The starting design was a 124-residue nanobody modelled against Immunity protein 8 from Bacteroidota. Its CDR2 and CDR3 loops lay across the target's strands, while CDR1 reached toward a neighbouring helix. All structures and outcomes described here came from a structure prediction model, not from measurement, and real binding may differ.

Target sequence: MEDFELWLEFENVDYSGSDVENEFCNIQVDLPDGRHYGINVWTYKFLNSAILQDEKSGNNLNGLYLPSPDLFVRELTRDCIEKVIADILRHGDIENVLNPSVIL

Starting binder sequence: EVQLLESGGGEVQPGGSLRLSCAASGFTFRFYIMSWYRQAPGKQREWVSIIFARGATHYAESVKGRFTISRDNAKNTLYLQMSSLRAEDTAVYYCARVKEWYLEPEDESGIDYWGQGTLVTVKP

Here is the predicted structure of the unmutated complex.
Amino acid sequence: MEDFELWLEFENVDYSGSDVENEFCNIQVDLPDGRHYGINVWTYKFLNSAILQDEKSGNNLNGLYLPSPDLFVRELTRDCIEKVIADILRHGDIENVLNPSVIL
Amino acid sequence: EVQLLESGGGEVQPGGSLRLSCAASGFTFRFYIMSWYRQAPGKQREWVSIIFARGATHYAESVKGRFTISRDNAKNTLYLQMSSLRAEDTAVYYCARVKEWYLEPEDESGIDYWGQGTLVTVKP
């Protein structure tokens, strides 16, 4: 289950000047059996940026909470995302690992 | 209180242009995928275009090359620039916030909030 195709939003926009360790984007994973997954991805560093933005704008009770993305990664690069998705698929289907698989 | 308020609809001659706007409030607009849908009289609501949080865009084949989706994150506003309008573009146009998505959505099941719509009429 490591045969997949990726659409990466950052390859389809002007990404010049971006800090790949402090960013967010959307990706799509297409599996050979026809399943597709739209995944919201943040870097670890971007979480703090998102909190500060909500505090400044007043959203989510001035940053008291935020709805989480589907996936955190260290950096938004094709190499990183390919490795991460491949590893997730070795542990199970995407919906079992990223969604209710956080059963703890 | 998520609110999506469309404006800019009206009557236009074939070949004409309109710009639709959608004012968004009650959420962190710049992080959300946004979309336009339309519903012609007596028809199912259909996807028109999608814009991702970082600005990537995708279009239904029927509008490609004639419509341009854009966003202004500083103004919390989504836009649809429509050009070369045809009678078959007559519809109520809806702003939509996307919760679950894929590049070419086949239905509206991934939408969690809708605007009230704005009517576009292209004269025969």
């Amino acid at each position: 289950m490591e045969d997949f195709e990726l659409w990466l939003e950052f390859e389809n926009v002007d990404y010049s000047g971006s800090d790949v360790e402090n960013e967010f984007c959307n990706i799509q994973v297409d599996l050979p059996d026809g399943r597709h997954y739209g995944i919201n991805v943040w870097t670890y560093k971007f979480l703090n940026s998102a909190i500060l933005q909500d505090e400044k704008s007043g959203n989510n009770l001035n940053g008291l909470y935020l709805p989480s993305p589907d996936l955190f990664v260290r950096e938004l690069t094709r190499d990183c995302i390919e490795k991460v998705i491949a590893d997730i698929l070795r542990h199970g289907d995407i919906e079992n690992v990223l969604n209710p698989s956080v059963i703890l | 209180e998520v609110q999506l308020l469309e404006s800019g609809g009206g009557e236009v001659q074939p070949g004409g242009s309109l710009r639709l706007s959608c004012a968004a409030s009650g959420f962190t607009f710049r992080f959300y995928i946004m979309s336009w849908y339309r519903q012609a009289p007596g028809k199912q609501r259909e996807w028109v275009s999608i814009i991702f949080a970082r600005g990537a865009t995708h279009y239904a084949e029927s509008v490609k090359g004639r419509f341009t989706i854009s966003r202004d994150n500083a103004k919390n506003t989504l836009y649809l620039q429509m050009s070369s309008l045809r009678a078959e573009d007559t519809a109520v146009y809806y702003c939509a916030r996307v919760k679950e998505w894929y590049l070419e959505p086949e239905d509206e099941s991934g939408i969690d909030y809708w605007g009230q719509g704005t009517l576009v009429t292209v004269k025969p």

Residues were numbered sequentially along each chain, not by an antibody scheme. In CDR2, the backbone of binder residues 53 to 55 hydrogen-bonded to target Glu9, and Phe52 rested on target Trp7, Glu9 and Asn26. Binder Trp101 and Leu103 both met target Trp7 and Gln28. In CDR1, Phe31 lay against target Phe24, Phe46 and Ala50, and Thr28 hydrogen-bonded to target Asp54.

The first candidate changed binder Arg54 to Lys. The arginine lay against target Glu9, Phe24 and Cys25, with a salt bridge to target Glu23 and a hydrogen bond to the Phe24 backbone. Predicted affinity was essentially unchanged, and the starting design was retained. Lysine kept everything except the bond to Phe24, suggesting that this bond contributed little.

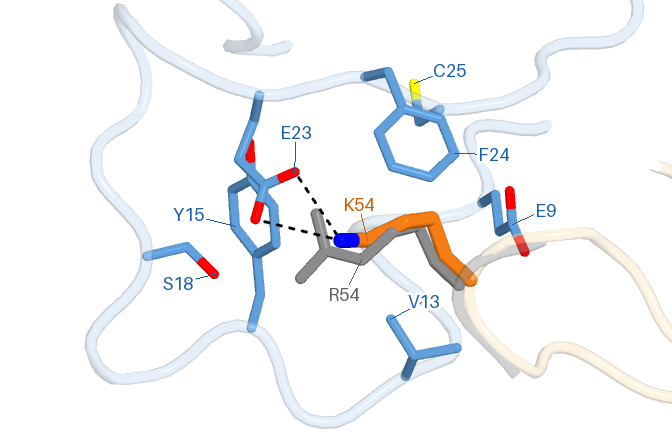
Binder Arg54 to Lys, with the old side chain gray, the new one orange, and target residues including Glu9, Glu23 and Phe24 blue. Each close-up shows one of several predicted models, with close polar atoms joined by dashes; the text goes by what most predictions agree on, which may be fewer bonds.

Binder Phe52 to Asn replaced the ring that rested on target Trp7, Glu9 and Asn26. This candidate was predicted to bind far more weakly and could not be placed reliably on the target. A small polar amide probably could not supply the broad packing surface of the ring.

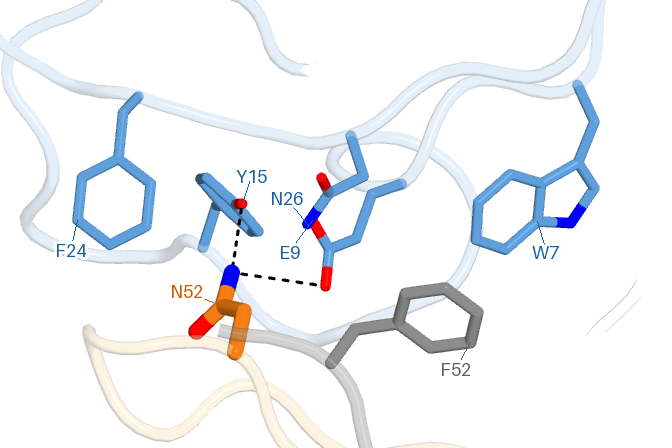
Binder Phe52 to Asn, near target Trp7, Glu9 and Asn26.

Binder Ala53, which touched target Phe24 and bonded through its backbone to target Glu9, was next changed to Lys. Predicted affinity fell sharply, and no dependable pose emerged. A long, charged side chain may have been costly to bury beside the aromatic ring.

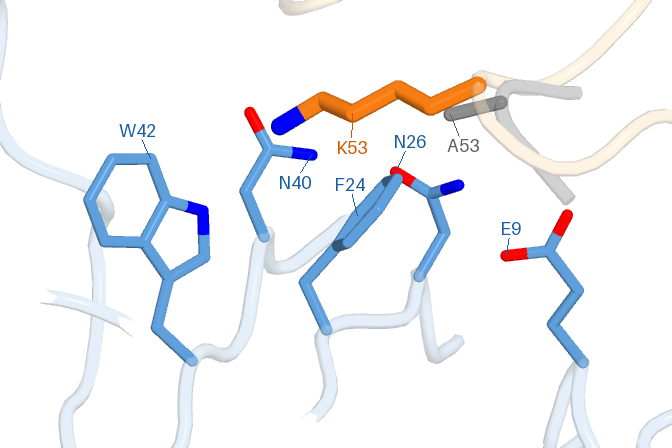
Binder Ala53 to Lys, among target Phe24, Asn26, Asn40 and Trp42.

In CDR3, Leu103 to Gly altered a residue that leaned on target Trp7 and Gln28 and made a backbone hydrogen bond to the latter. The result was a poorer predicted binder with an uncertain placement. Glycine presumably gave up the packing and loosened the loop, and the starting design still stood.

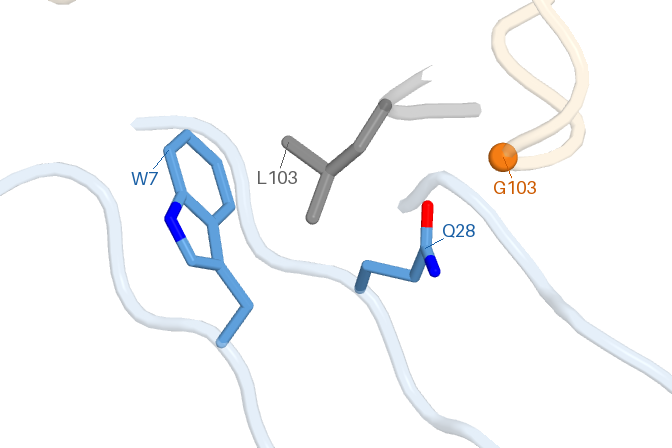
Binder Leu103 to Gly, overlaid on the earlier pose beside target Trp7 and Gln28.

One candidate combined binder Ile33 to Val, Arg54 to Ile and Glu104 to Gln. Ile33 touched target Asn26, Arg54 held the salt bridge to target Glu23, and Glu104 had no consistent partner. Predicted affinity was higher, making this the best design so far, and all three substitutions were carried forward.

Ile54 lost the salt bridge but extended its packing to target Phe10, Val13 and Tyr15, while binder Ala53 gained a backbone hydrogen bond to target Asn26. Val33 only grazed that asparagine, and Gln104 still lacked a partner. A better match to the hydrophobic patch around Ile54 was a plausible cause, although no substitution was tested alone.

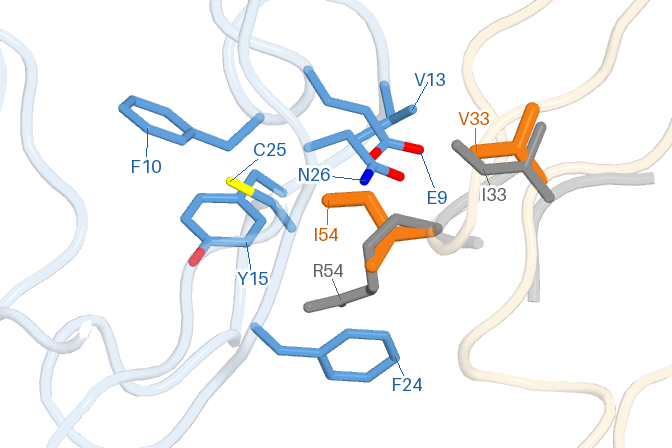
Binder Arg54 to Ile and Ile33 to Val, with target Phe10, Val13, Tyr15, Phe24 and Asn26.

Binder Arg30 to Tyr, Ala53 to Tyr and Ile54 to Gly were then made together. Arg30 hydrogen-bonded to target Gln53, Ala53 touched target Phe24, and Ile54 covered the hydrophobic patch. The candidate was expected to be a much weaker binder, and its pose was unresolved. Lost isoleucine packing or crowding at position 53 could each have contributed.

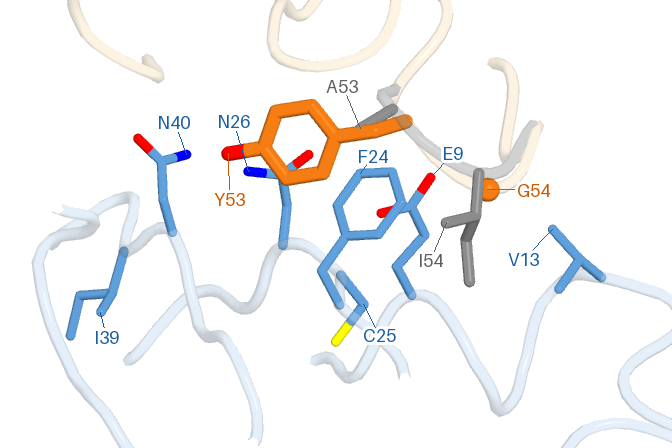
Binder Ile54 to Gly and Ala53 to Tyr, overlaid on the earlier pose near target Glu9, Val13, Phe24 and Asn26.

Another combination comprised binder Ala56 to His, Tyr102 to Gln and Leu103 to Arg. Ala56 sat against target Trp7 and Glu9, Tyr102 against target His36, and Leu103 against target Trp7 and Gln28. Predicted affinity was far lower, with no trustworthy complex. Two of the changes bordered Trp7 and may have disrupted packing there, but their effects could not be separated.

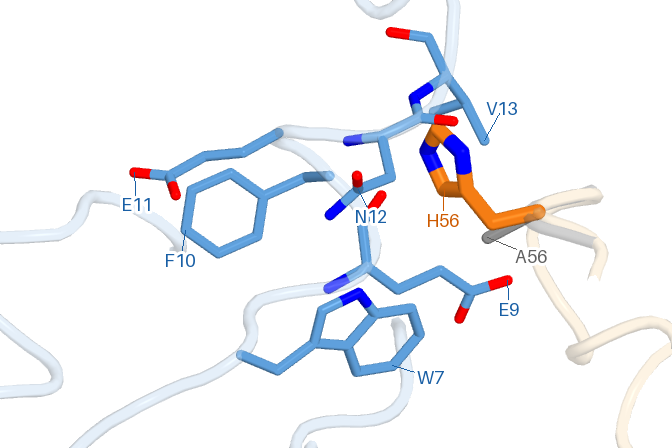
Binder Ala56 to His, superimposed on the earlier pose near target Trp7, Glu9 and Asn12.

Binder Ala56 to Phe was tried alone. Besides touching target Trp7 and Glu9, the alanine bonded to Glu9 through its backbone. The candidate was a far poorer predicted binder. Phe56 met target Trp7 and Asn12 but no longer engaged Glu9, and binder Ala53 lost its bond to target Asn26. The bulky ring probably pushed the CDR2 backbone away from its partners.

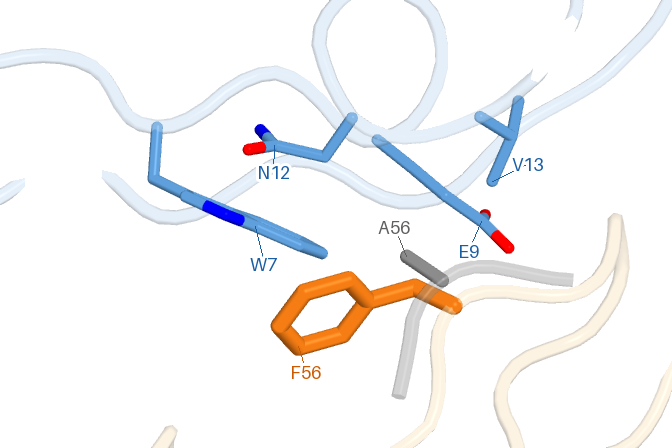
Binder Ala56 to Phe, beside target Trp7, Glu9, Asn12 and Val13.

Binder Tyr102 to Asn replaced the ring lying against target His36. Predicted affinity stayed about level, and the substitution was not kept. Asn102 merely brushed target Gln28, so the contact with His36 appeared dispensable.

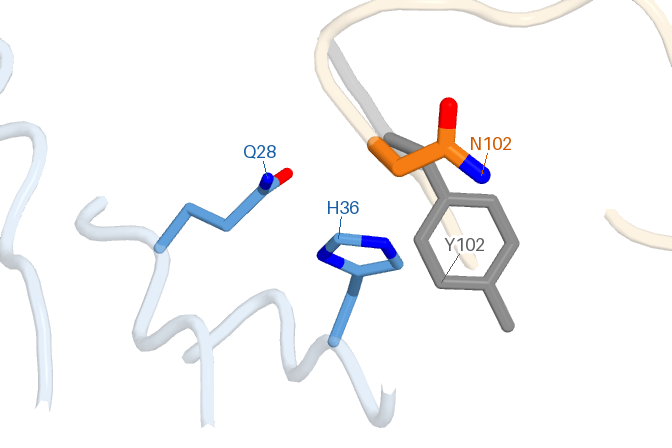
Binder Tyr102 to Asn, with target Gln28 and His36.

Binder Leu103 to Phe enlarged the side chain that met target Trp7 and Gln28. This candidate was predicted to bind more weakly. Phe103 made no persistent contact, losing even the backbone bond to Gln28, and binder Trp101 came away from target Asn26. Taken with the glycine result, this suggested that the site favored leucine's size and shape.

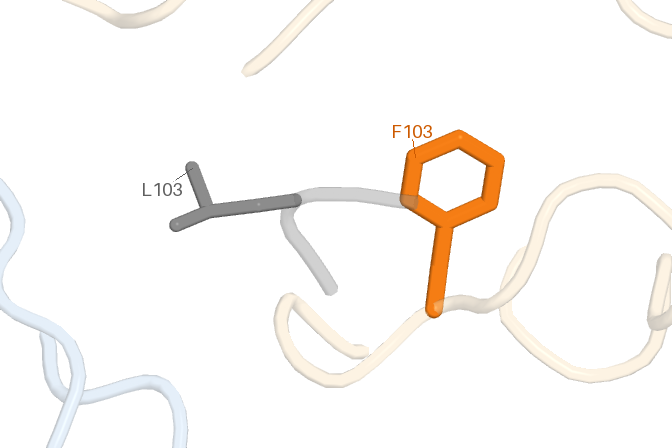
Binder Leu103 to Phe, with the old binder overlaid on the new pose and no target residue close enough to be drawn.

Binder His58 to Ile, Trp101 to Phe and Tyr102 to Arg came next. His58 grazed target Trp7, Trp101 covered target Asn26, Ile27 and Gly38, and Tyr102 touched target His36. Predicted affinity fell steeply, and the binder had no well-defined position. Glycine leaves room on a strand for a large ring, so shrinking Trp101 may have left a gap, though the other substitutions could also have mattered.

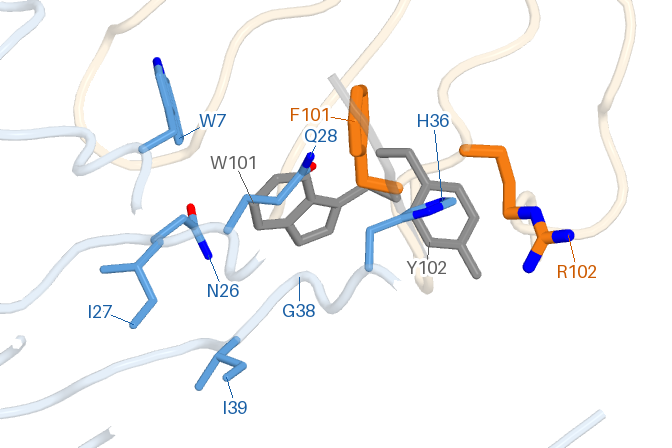
Binder Trp101 to Phe and Tyr102 to Arg, overlaid on the earlier pose near target Asn26, His36 and Gly38.

In CDR1, Arg30 to Met replaced a residue that hydrogen-bonded to target Gln53. Predicted affinity rose, and the candidate became the best design so far. Met30 nestled against target Phe24 and Gln53, and binder Thr28 regained its hydrogen bond to target Asp54. A flexible, uncharged side chain probably suited the edge of this aromatic surface better than arginine did.

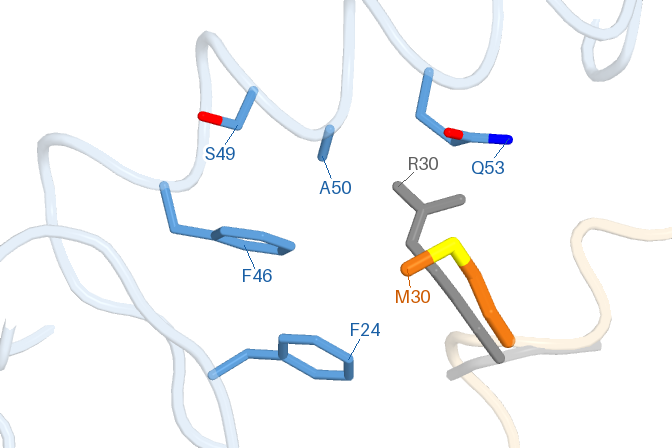
Binder Arg30 to Met, near target Phe24, Phe46 and Gln53.

Binder Ile54 to Val, Trp101 to Tyr and Tyr102 to Leu were applied to that design. Ile54 occupied the hydrophobic patch, Trp101 spanned target Asn26, Ile27, Gly38 and Ile39, and Tyr102 met target His36. The outcome was a much poorer predicted binder without a reliable pose. Each side chain had become smaller, so several losses of packing may have added up.

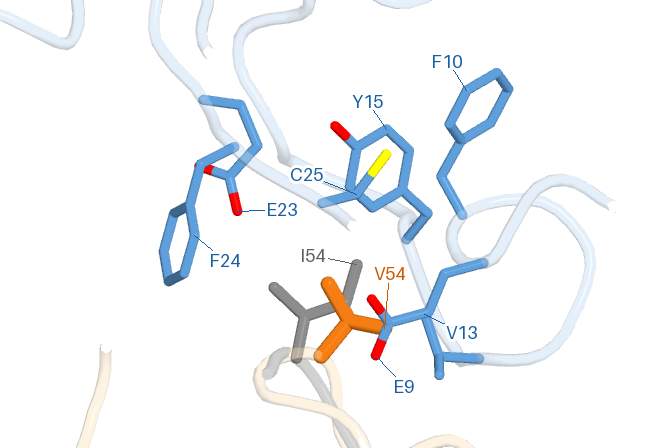
Binder Ile54 to Val, superimposed on the earlier pose among target Phe10, Val13, Tyr15 and Phe24.

Binder Val33 to Ser changed a residue in only slight contact with target Asn26. Predicted affinity was much lower, and the complex could not be modelled with confidence. So slight a contact did not explain the loss. The nonpolar valine, like isoleucine before it, may have supported the neighbouring binding loops.

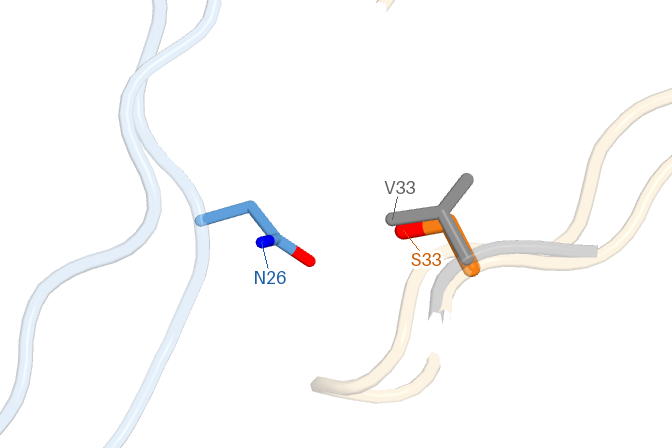
Binder Val33 to Ser, overlaid on the earlier pose beside target Asn26.

Binder His58 to Arg altered a residue at the fringe of target Trp7. The candidate was predicted to bind about as tightly, and histidine was retained. Arg58 hydrogen-bonded to target Gln28, and the binder's Phe27 backbone to target Asn59. However, binder Leu103 lost its bond to Gln28 and Tyr102 left target His36, so gains and losses may have cancelled.

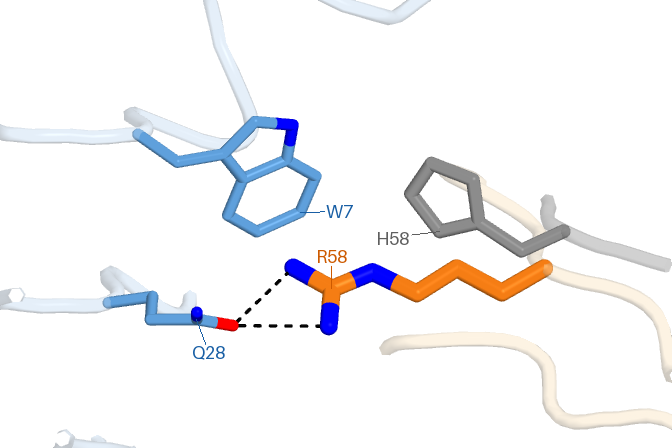
Binder His58 to Arg, with target Trp7 and Gln28.

Binder Ala53 to Leu enlarged a residue that touched target Phe24 and made backbone bonds to target Glu9 and Asn26. This candidate was expected to be a stronger binder and became the best design so far. Leu53 kept only the Glu9 bond but fitted against target Phe24, Cys25, Asn26 and Asn40. Elsewhere, binder His58 settled against target Trp7, Tyr102 moved from target His36 to Tyr37, and Trp101 lost contact with target Asn26 and Ile39. Leucine probably filled space left by alanine without the charge that lysine had brought.

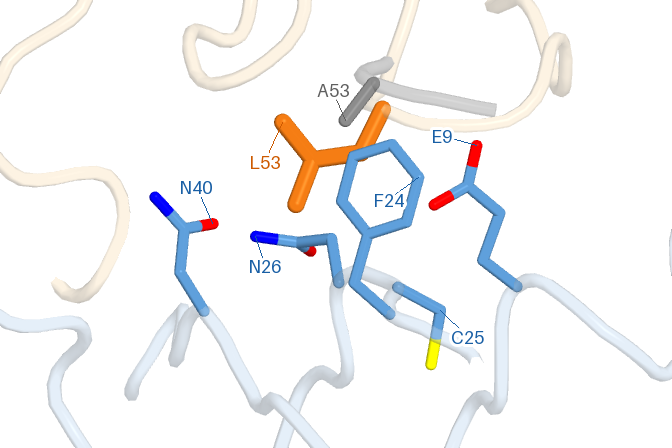
Binder Ala53 to Leu, among target Phe24, Cys25, Asn26 and Asn40.

Binder Thr28 to Tyr, Met30 to Trp and His58 to Phe were introduced together. Thr28 hydrogen-bonded to target Asp54 and Asn59, Met30 met target Phe24 and Gln53, and His58 touched target Trp7. Predicted affinity fell. Tyr28 bonded instead to target Asn60, Trp30 lay against target Phe24, Trp42 and Phe46, and Phe58 stayed on Trp7. CDR3 lost its contacts with target Tyr37 and Gly38, so added bulk in CDR1 may have unsettled the opposite side of the interface.

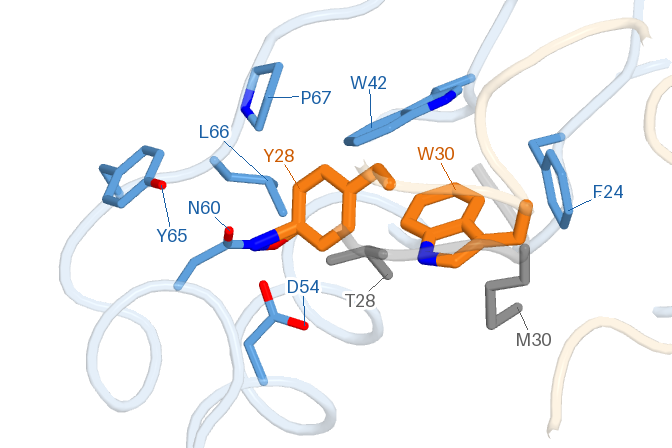
Binder Thr28 to Tyr and Met30 to Trp, near target Phe24, Trp42, Asp54 and Asn60.

Binder Thr28 to His, Ala56 to Arg and His58 to Tyr formed another candidate. Thr28 bonded to target Asp54 and Asn59, while Ala56 and His58 flanked target Trp7. It was predicted to bind much more weakly, and its placement was doubtful. Crowding at position 56 would agree with the phenylalanine result there, although this combination did not isolate it.

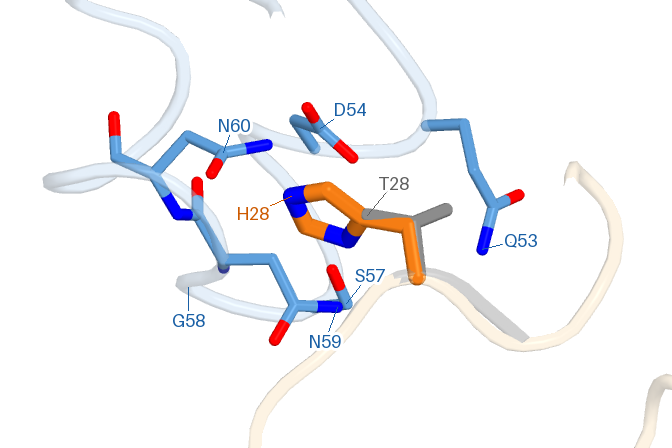
Binder Thr28 to His, overlaid on the earlier pose near target Asp54, Asn59 and Asn60.

Binder Phe31 to Val was combined with Leu53 to Asn and Gly55 to Asn. Phe31 rested on target Trp42, Phe46 and Ala50, Leu53 lay beside target Phe24, and both CDR2 residues made backbone bonds to target Glu9. Predicted affinity was far lower. The pose shifted, with Asn53 bonding to target Glu23 and Asn55 to the backbone of target Ser16 instead of Glu9. Val31 lost target Ala50, and binder Phe52 left target Trp7 and Asn26. New CDR1 contacts apparently could not compensate for the displacement of CDR2.

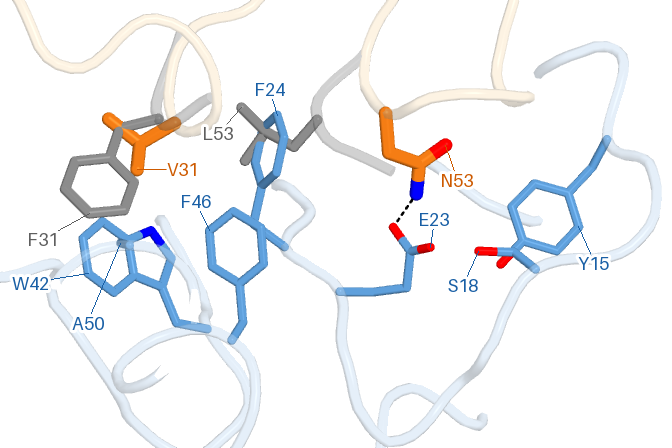
Binder Leu53 to Asn and Phe31 to Val, with the old binder overlaid on the new pose near target Glu23, Phe24, Trp42 and Phe46.

The best design overall was therefore the one carrying Arg30 to Met, Ile33 to Val, Ala53 to Leu, Arg54 to Ile and Glu104 to Gln. Its predicted affinity was far higher than that of the starting design, and its interface was modelled with confidence.

Final binder sequence: EVQLLESGGGEVQPGGSLRLSCAASGFTFMFYVMSWYRQAPGKQREWVSIIFLIGATHYAESVKGRFTISRDNAKNTLYLQMSSLRAEDTAVYYCARVKEWYLQPEDESGIDYWGQGTLVTVKP

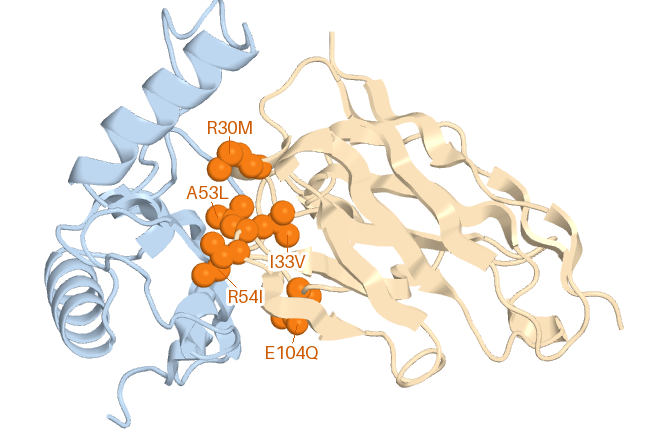
The whole final complex, with the target pale blue, the binder pale orange and the side chains that differ from the start as orange spheres.

Taken together, the predictions favored a binder whose CDR2 backbone, from residue 53 to 56, hydrogen-bonded to target Glu9, with nonpolar side chains packed around it. They preferred an aromatic ring at binder position 52 against target Trp7, leucine at 53 beside target Phe24, and a small residue at 56. Isoleucine at 54 and glycine at 55 fitted this arrangement, although the evidence for both came from combined substitutions.

Around that core, the predictions favored methionine at binder position 30, a nonpolar residue at 33 and leucine at 103, even though the last two were not among the final design's steady contacts. Binder Thr28, Phe31 and Trp101 seemed worth preserving for their contacts with the target's helix and strands, but were changed only in combinations. Positions 58 and 102 each tolerated a polar replacement. The predictions disfavored a small polar residue at 33 or 52, positive charge at 53 and bulk at 56, and they did not reward new hydrogen bonds gained at the expense of the established fit.